# Reviewing changes to a minibinder for methylmalonyl-CoA epimerase

The target was methylmalonyl-CoA epimerase from Pseudomonadota, an enzyme that interconverts the two epimers of methylmalonyl-CoA. Its site comprised a helix, a stretch of β-sheet and the surrounding loops. The 94-residue minibinder met it with its second and third helices and a C-terminal tail.

Target sequence: MTKKQRQGQTITQNAHVVVDIHEAMERWMKVMGIGPFFFMEKIELVDIIYRSEPSHLEVVAALAFAGDLQIELIEQKSTEQSIYRDVVPEGKEGFHHINIYPDDFESEIERYTNLGYPIAMTGKVAGSGMRFCFIDTRSVYNCMLELVDNVAGSEMWAAHRQISNEWDGVTDPVRPISL

Starting binder: SDEIEELMRQLQELMEQLRQAMENGSSAEEMFDILFKMFQIKFKLKEASENSDSSEDNEQVSELMQEQQEVLAEYDEKYGDGDDDDDDRGFTFI

Predicted complex (target, then binder):
Amino acid sequence: MTKKQRQGQTITQNAHVVVDIHEAMERWMKVMGIGPFFFMEKIELVDIIYRSEPSHLEVVAALAFAGDLQIELIEQKSTEQSIYRDVVPEGKEGFHHINIYPDDFESEIERYTNLGYPIAMTGKVAGSGMRFCFIDTRSVYNCMLELVDNVAGSEMWAAHRQISNEWDGVTDPVRPISL
Amino acid sequence: SDEIEELMRQLQELMEQLRQAMENGSSAEEMFDILFKMFQIKFKLKEASENSDSSEDNEQVSELMQEQQEVLAEYDEKYGDGDDDDDDRGFTFI
């Protein structure tokens, strides 16, 4: 064996920018038959740097499993330019990014920048301090790449996955949560 | 501090609830609720501990985080997919 797949390369989410997240959750549940969606009603982001400048970003988002892959739906509430608007113009919908939790957050960011793919946005989730970095990989992947420094662990993933496995397809299809 | 003591008490209670839920074969919804509350308390404790200069508070919080890791390892063993270093997965809304 000359080479094995690099560790820490699991794509955990396909994320889509949407116009109306409640309509989008209903549409994805109805057409693809996935659910329930966990809907984060408030996402407080801090320390946002967009293309080397301090910025502001306000989103709402929801997650549901399609098999072992999380489908993330994101609605940007703020009006500033962002990594979402870099890919999907305001008023439009589309696929935006894949998400990976690297073994070493800083090293993976450096690896991508050394390959010539620039950082488009960094920030933290308030409260948890969970760091994230969007690399502009549109030239190679046709989407952004999100790297997240995983401080929450896999237990929430497993619990959500089990809820999806056991879901009756009807009861409480949208599960609002907030930190 | 009184805030840290109360958060620690809440986390200890949640850890006991999670162990009991695992023993009883409780629903995924019940376990999710417990885990999510533990997640919330963990980060409130981290914030409160960072704002505290008390070495006693910080030491107690550190011990509790060790205990929490043990409970989470029990959860992963029972409900994980058999990968014991599964940092590849998370719960992110960005």

Every structure was computed, and every effect came from comparing predicted interfaces, with nothing measured. Each mutant was built on and compared with the current lead, initially the starting binder. The changes in the headings are all in the binder.

## Arginine in place of Asp76, lysine in place of Asp87, valine in place of Ile94

This mutant outperformed the starting binder in silico. On the third helix, Asp76 had faced the like charge of target Glu155, whereas arginine formed a salt bridge with it, a plausible source of the gain. In the tail, Lys87 added a backbone hydrogen bond to target Asn150. Terminal Val94 lost contact with target Leu45 but still lay against Phe132 and Phe134. All three changes were carried forward in the current lead.

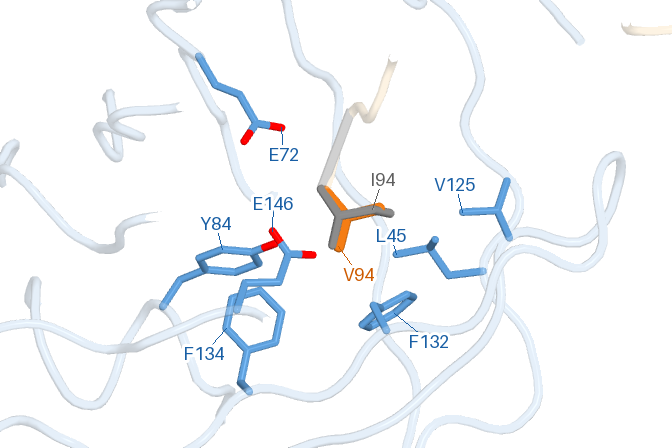
Valine in place of Ile94 near target Leu45, Phe132 and Phe134, with the old side chain gray, the new one orange and target residues blue. Dashes in these pictures mark polar contacts in a single prediction; some don't hold up in repeat predictions, and the text doesn't count them.

## Histidine in place of Phe43, leucine in place of Arg89, valine in place of Phe91, asparagine in place of Thr92

These changes were predicted to destabilize the complex greatly. Phe91 had nestled among target Leu63, Met156, His160 and Ile177, while valine reached only Met156 and lost the backbone bond to Tyr101. That loss probably outweighed the hydrogen bonds added by Leu89 and Asn92. On the second helix, His43 traded target Ser128 and Val151 for Gly127.

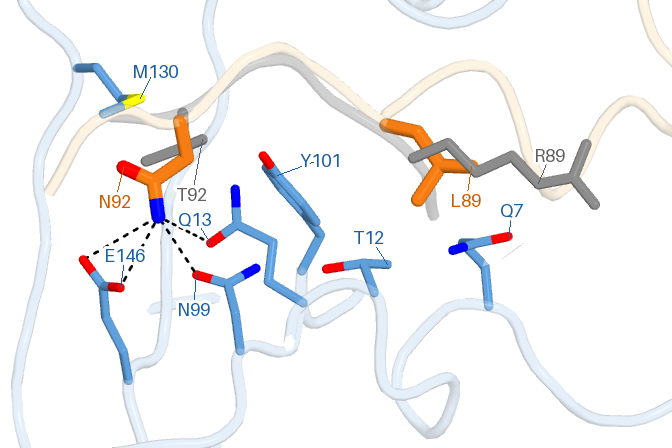
Asparagine in place of Thr92 and leucine in place of Arg89, with target Gln13, Asn99, Tyr101 and Glu146.

## Leucine in place of Lys42, threonine in place of Arg89, glutamine in place of Gly90, methionine in place of Phe91

The mutant was expected to reduce affinity. Leucine could not reproduce the hydrogen bond from Lys42, on the second helix, to the backbone of target Val151. Met91 retained much of the ring's hydrophobic contact but lost target Ile177 and the bond to Tyr101. Thr89 preserved arginine's contacts and Gln90 added some, apparently without compensating.

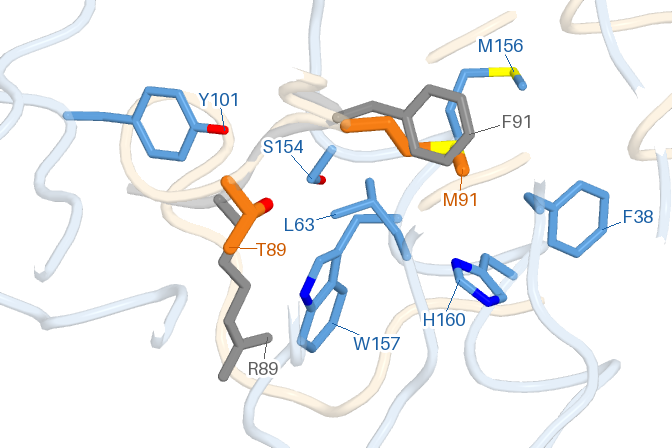
Methionine in place of Phe91 and threonine in place of Arg89, with target Leu63, Met156, Trp157 and His160.

## Arginine in place of Phe32, arginine in place of Gly90, tyrosine in place of Thr92

This combination underperformed severely in silico, and no reliable binding arrangement emerged. Phe32, on the second helix, had occupied a largely nonpolar patch including target Phe38, Met156 and Ile163, presumably a poor home for a charge. The larger tail residues may also have crowded the site.

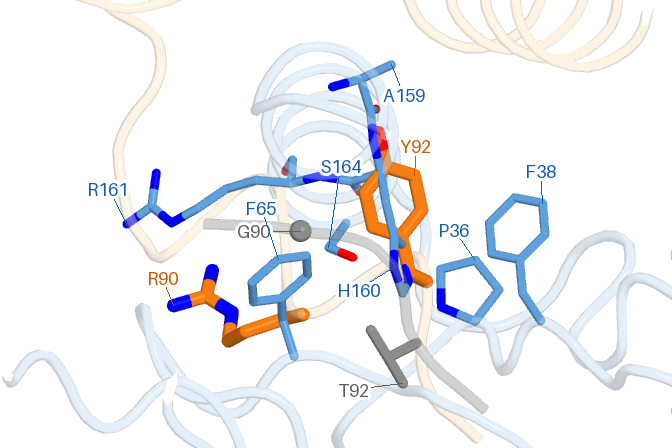
Tyrosine in place of Thr92 and arginine in place of Gly90, laid onto the earlier design's pose, with target Phe38, Phe65 and His160.

## Glutamate in place of Asp88, leucine in place of Phe93, arginine in place of Val94

A large drop in affinity was expected. The binder shifted, and none of the new residues held a lasting contact. Phe93 had sat among target Phe38, Met40, Leu63 and Ile177, and Val94 beside Phe132 and Phe134. Shrinking one hydrophobic anchor and charging the other probably dislodged the tail, while Asp88 had had little contact to lose.

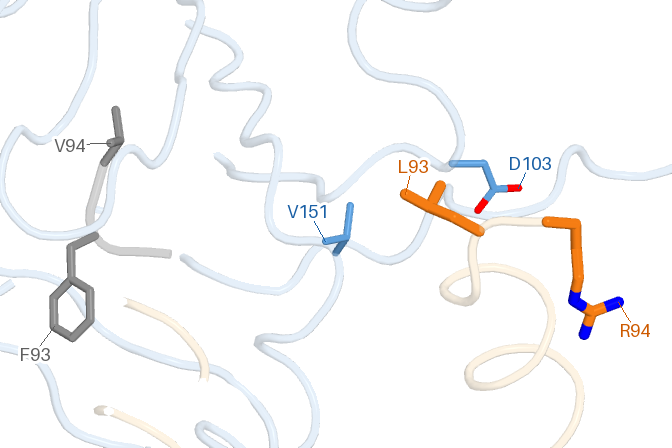
Leucine in place of Phe93 and arginine in place of Val94, with the old binder laid onto the new pose and target Asp103 and Val151 drawn.

## Arginine in place of Glu29, tryptophan in place of Phe36, tryptophan in place of Tyr75

Predicted stability was essentially unchanged, and the current lead stayed. On the helices, Trp36 additionally reached target Met40 and hydrogen-bonded to the Ser178 backbone, while Trp75 extended to target Ala158 and Ala159. Position 29, however, exchanged a salt bridge with target Arg175 for repulsion. Gains and losses may have cancelled.

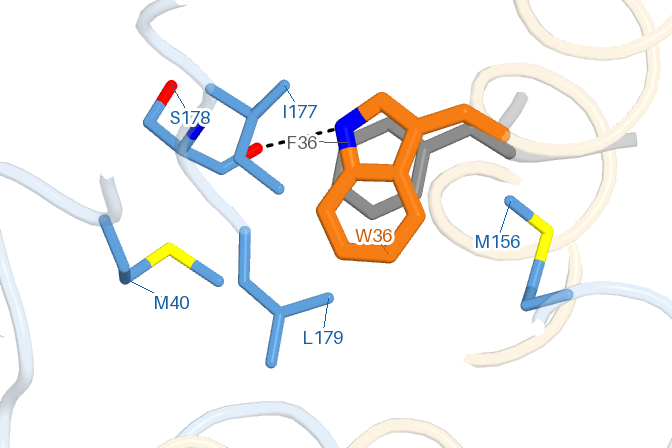
Tryptophan in place of Phe36, with target Met40, Met156, Ile177, Ser178 and Leu179.

## Histidine in place of Phe43, phenylalanine in place of Tyr75, lysine in place of Arg89, asparagine in place of Thr92

Together these were expected to enhance affinity, and all were carried forward in the current lead. His43 hydrogen-bonded to the backbone of target Ala126 and Ser128, which a phenyl ring cannot do. The Asn92 amide bonded to target Gln13 and Glu146. Phe75 and Lys89 kept their predecessors' contacts. His43 and Asn92 had also appeared alongside Leu89 and Val91, so any benefit from them seemed to depend on the rest of the tail.

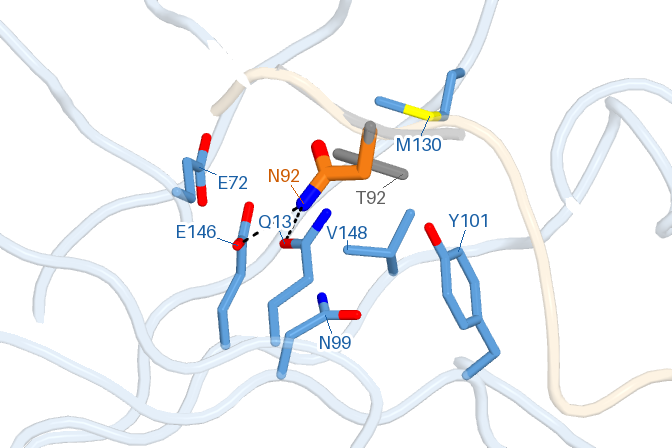
Asparagine in place of Thr92, with target Gln13, Tyr101, Met130 and Glu146.

## Leucine in place of Phe36, glutamate in place of Gln69, lysine in place of Asp88

The mutant underperformed in silico. Lys88 turned repulsion from target Asp103 into a salt bridge but surrendered the hydrogen bond to Thr10. Leu36 no longer reached target Ser178, and binder His43 swapped its backbone bonds for one to target Gly127. These losses may have outweighed the new charge pair. Position 69, on the third helix, had no consistent contact either way.

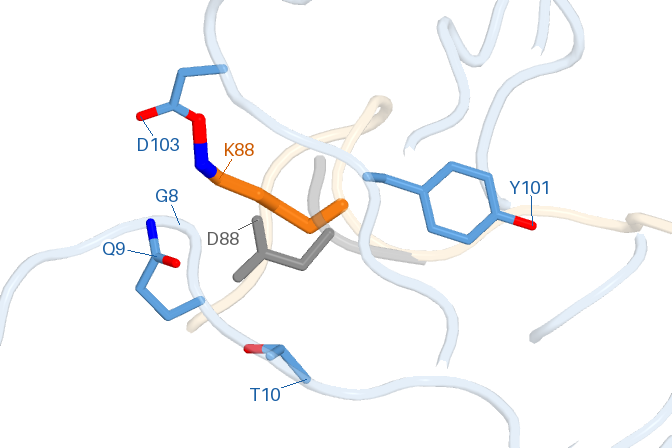
Lysine in place of Asp88, with target Gly8, Thr10 and Asp103.

## Methionine in place of Phe39, asparagine in place of His43, asparagine in place of Ser49, isoleucine in place of Phe91

Strong destabilization of the complex was predicted. On the second helix, Met39 lost target Val151 and Leu179, Asn43 bonded to the target's Gly127 backbone instead of Ala126 and Ser128, and position 49 stayed clear of the interface. Ile91 traded target Ile177 for Trp157 and His160. The aliphatic replacements probably fitted less snugly than the rings.

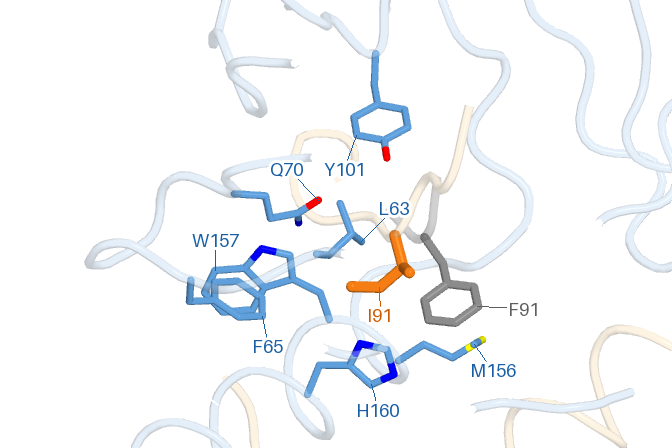
Isoleucine in place of Phe91, with target Tyr101, Met156, Trp157 and His160.

## Leucine in place of Phe36, leucine in place of Lys89, valine in place of Phe91, glycine in place of Val94

Expected affinity fell sharply. The binder moved, Val91 and Gly94 disengaged, and Leu89 left target Asn150 and Trp157 for Asp68 and Arg161. Leu36 lost target Ile177 and Ser178. Trimming both hydrophobic tail residues likely left too little to seat the tail.

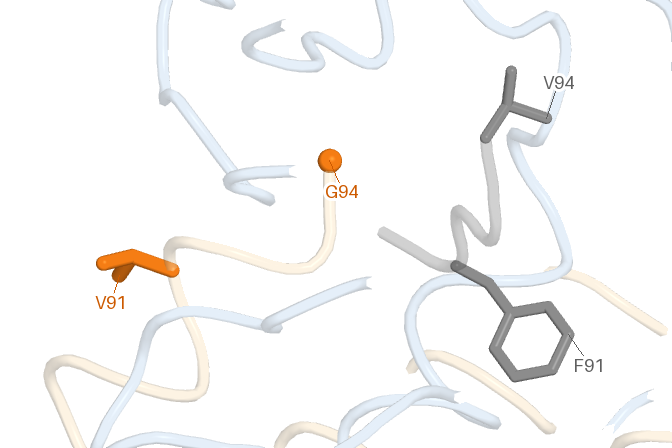
Glycine in place of Val94 and valine in place of Phe91, with the old binder laid onto the new pose and no target residue near enough to draw.

## Asparagine in place of His43, glutamine in place of Gly90, alanine in place of Val94

In silico, this mutant underperformed by a wide margin. Asn43 made none of histidine's hydrogen bonds, and Ala94 lost target Phe134 and the backbone bond to target Glu72. Gln90 bonded to target Asn150 and Val151, but binder Lys87 let go of Asn150. The new polar contacts seemingly could not replace the old.

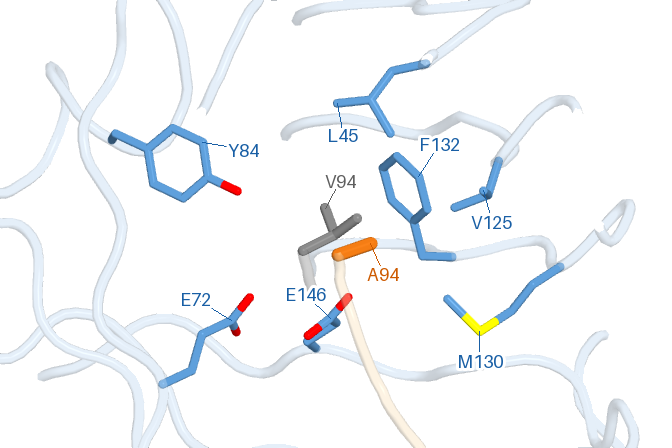
Alanine in place of Val94, with target Leu45, Glu72 and Phe132.

## Leucine in place of Phe36, methionine in place of Phe39, isoleucine in place of Phe91, serine in place of Asn92

The complex was predicted to be destabilized. Leu36 and Ile91 both lost target Ile177, and Met39 lost target Val151. Ser92 still bonded to target Glu146, but its shorter side chain missed Gln13 and Met130. Thinner hydrophobic coverage was a likely contributor.

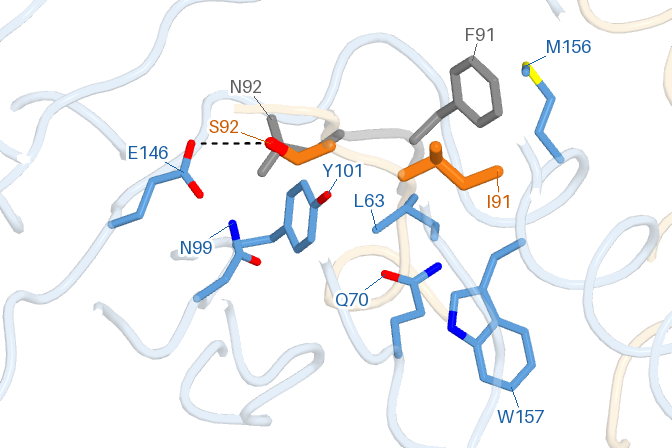
Serine in place of Asn92 and isoleucine in place of Phe91, with target Tyr101, Glu146, Met156 and Trp157.

## Aspartate in place of Glu29, isoleucine in place of Gln40, tyrosine in place of Lys87, phenylalanine in place of Lys89

These changes were expected to reduce affinity substantially. Asp29 kept the salt bridge to target Arg175, but Ile40, on the second helix, gave up a hydrogen bond to the target's Ser178 backbone. Tyr87 lost the bond to target Asn150. Phe89 gained contacts, including target Thr10 and Tyr101, yet binder Asp88 and Phe91 lost their bonds to those residues, suggesting that the ring displaced its neighbours.

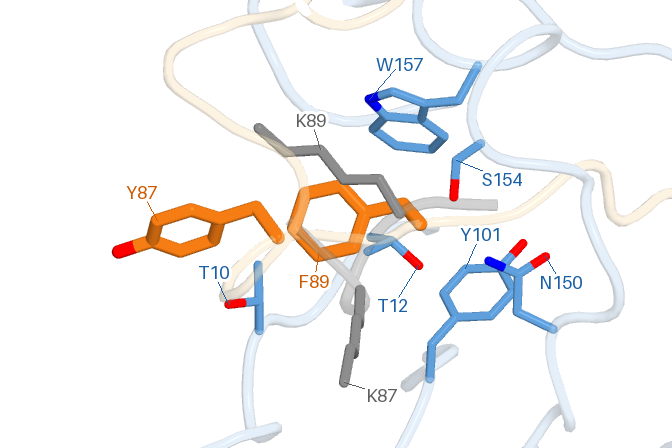
Phenylalanine in place of Lys89 and tyrosine in place of Lys87, with target Thr10, Tyr101, Asn150 and Trp157.

## Leucine in place of Phe39, leucine in place of Phe75, leucine in place of Gly90, tryptophan in place of Phe91

The mutant underperformed drastically in silico and could not be placed on the target with confidence. Phe39 had spanned target Val151, Met156 and Leu179, and Phe75 had rested on Glu155. Smaller helix residues and a bulkier tail may both have hurt, but no new contacts were available to judge.

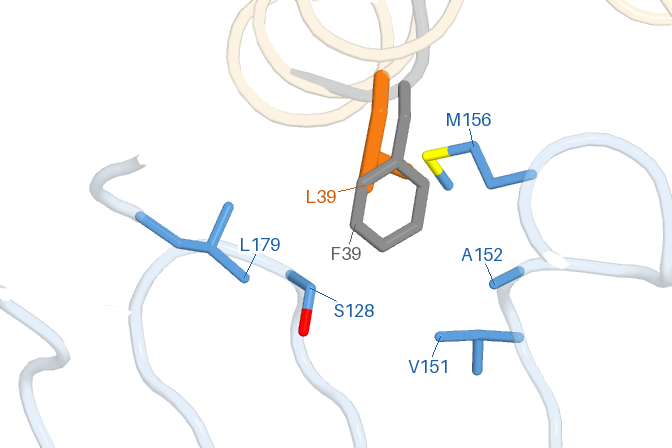
Leucine in place of Phe39, laid onto the earlier design's pose, with target Val151, Met156 and Leu179.

## Histidine in place of Asp88, aspartate in place of Asn92, alanine in place of Val94

Lower affinity was expected here. Asp92 brought a negative charge close to target Glu72 and Glu146, a probable penalty where the neutral amide had bonded. Ala94 again lost target Phe134, and binder Phe93 lost several partners. His88 exchanged a hydrogen bond to target Thr10 for one to Asp103.

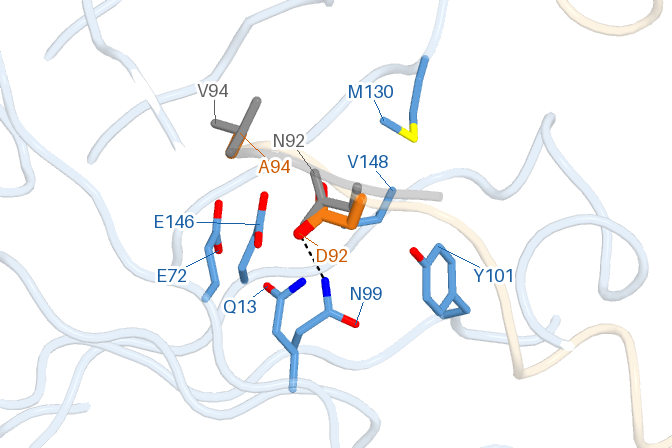
Aspartate in place of Asn92 and alanine in place of Val94, with target Gln13, Glu72 and Glu146.

## Aspartate in place of Glu29, methionine in place of Phe39, glycine in place of Asn92

This set was predicted to destabilize the complex. Gly92 kept its backbone bonds but had no side chain for target Gln13 or Glu146. Met39 lost target Val151, Met156 and Leu179. Since Asp29 preserved its salt bridge, the other changes were likelier causes.

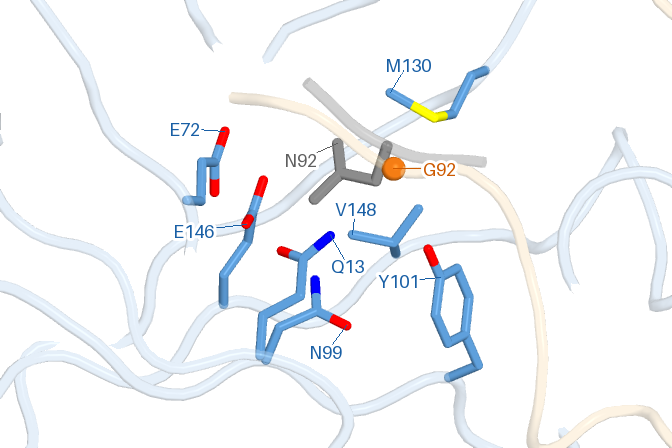
Glycine in place of Asn92, with target Gln13, Tyr101 and Glu146.

## Phenylalanine in place of Glu29, tyrosine in place of Phe32, valine in place of Arg76

Marked underperformance followed in silico. Phe29 and Val76 still touched target Arg175 and Glu155, respectively, but both salt bridges were gone, probably at considerable cost. Tyr32 gained a hydrogen bond to target His160 while leaving Phe38 and Ala159.

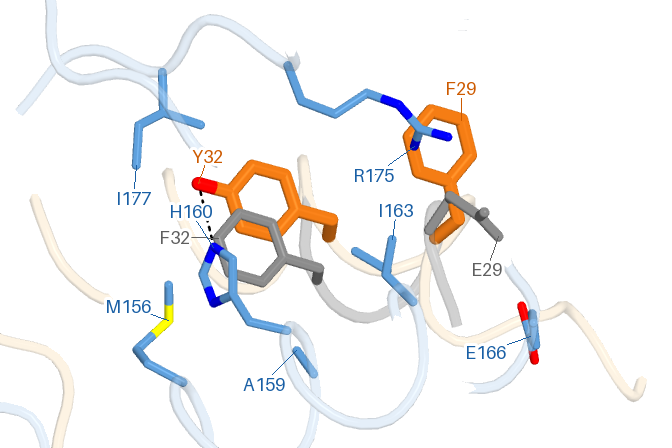
Tyrosine in place of Phe32 and phenylalanine in place of Glu29, with target His160, Ile163 and Arg175.

## The final design and what the target favored

The best design carried His43, Phe75, Arg76, Lys87, Lys89, Asn92 and Val94. It outperformed the starting binder in silico, with a confidently predicted interface.

Final binder: SDEIEELMRQLQELMEQLRQAMENGSSAEEMFDILFKMFQIKHKLKEASENSDSSEDNEQVSELMQEQQEVLAEFREKYGDGDDDDKDKGFNFV

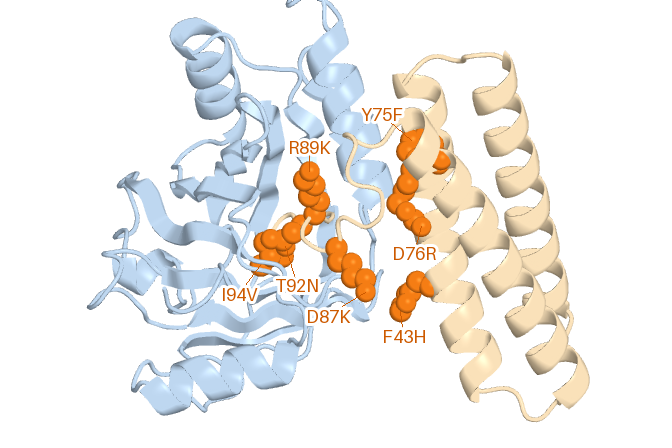
The whole final complex, with the target pale blue, the binder pale orange and side chains differing from the start as orange spheres.

Because changes came in groups, individual preferences remained inferences. The predictions favored aromatic binder residues at 32, 36 and 39 around target Met156, with tryptophan apparently tolerated at 36. In the tail, they favored phenylalanine at 91 and 93, glycine at 90, and a branched hydrophobic residue at 94 against target Phe132 and Phe134.

The preferred polar binder residues were histidine at 43 beside the target's Ala126–Ser128 loop, a neutral amide at 92 facing target Gln13 and Glu146, arginine at 76 opposite target Glu155, and an acid at 29 opposite target Arg175. The predictions argued against shrinking or charging the hydrophobic anchors, enlarging position 90, putting a hydrophobic residue at 89 or an acid at 92, and removing both salt bridges.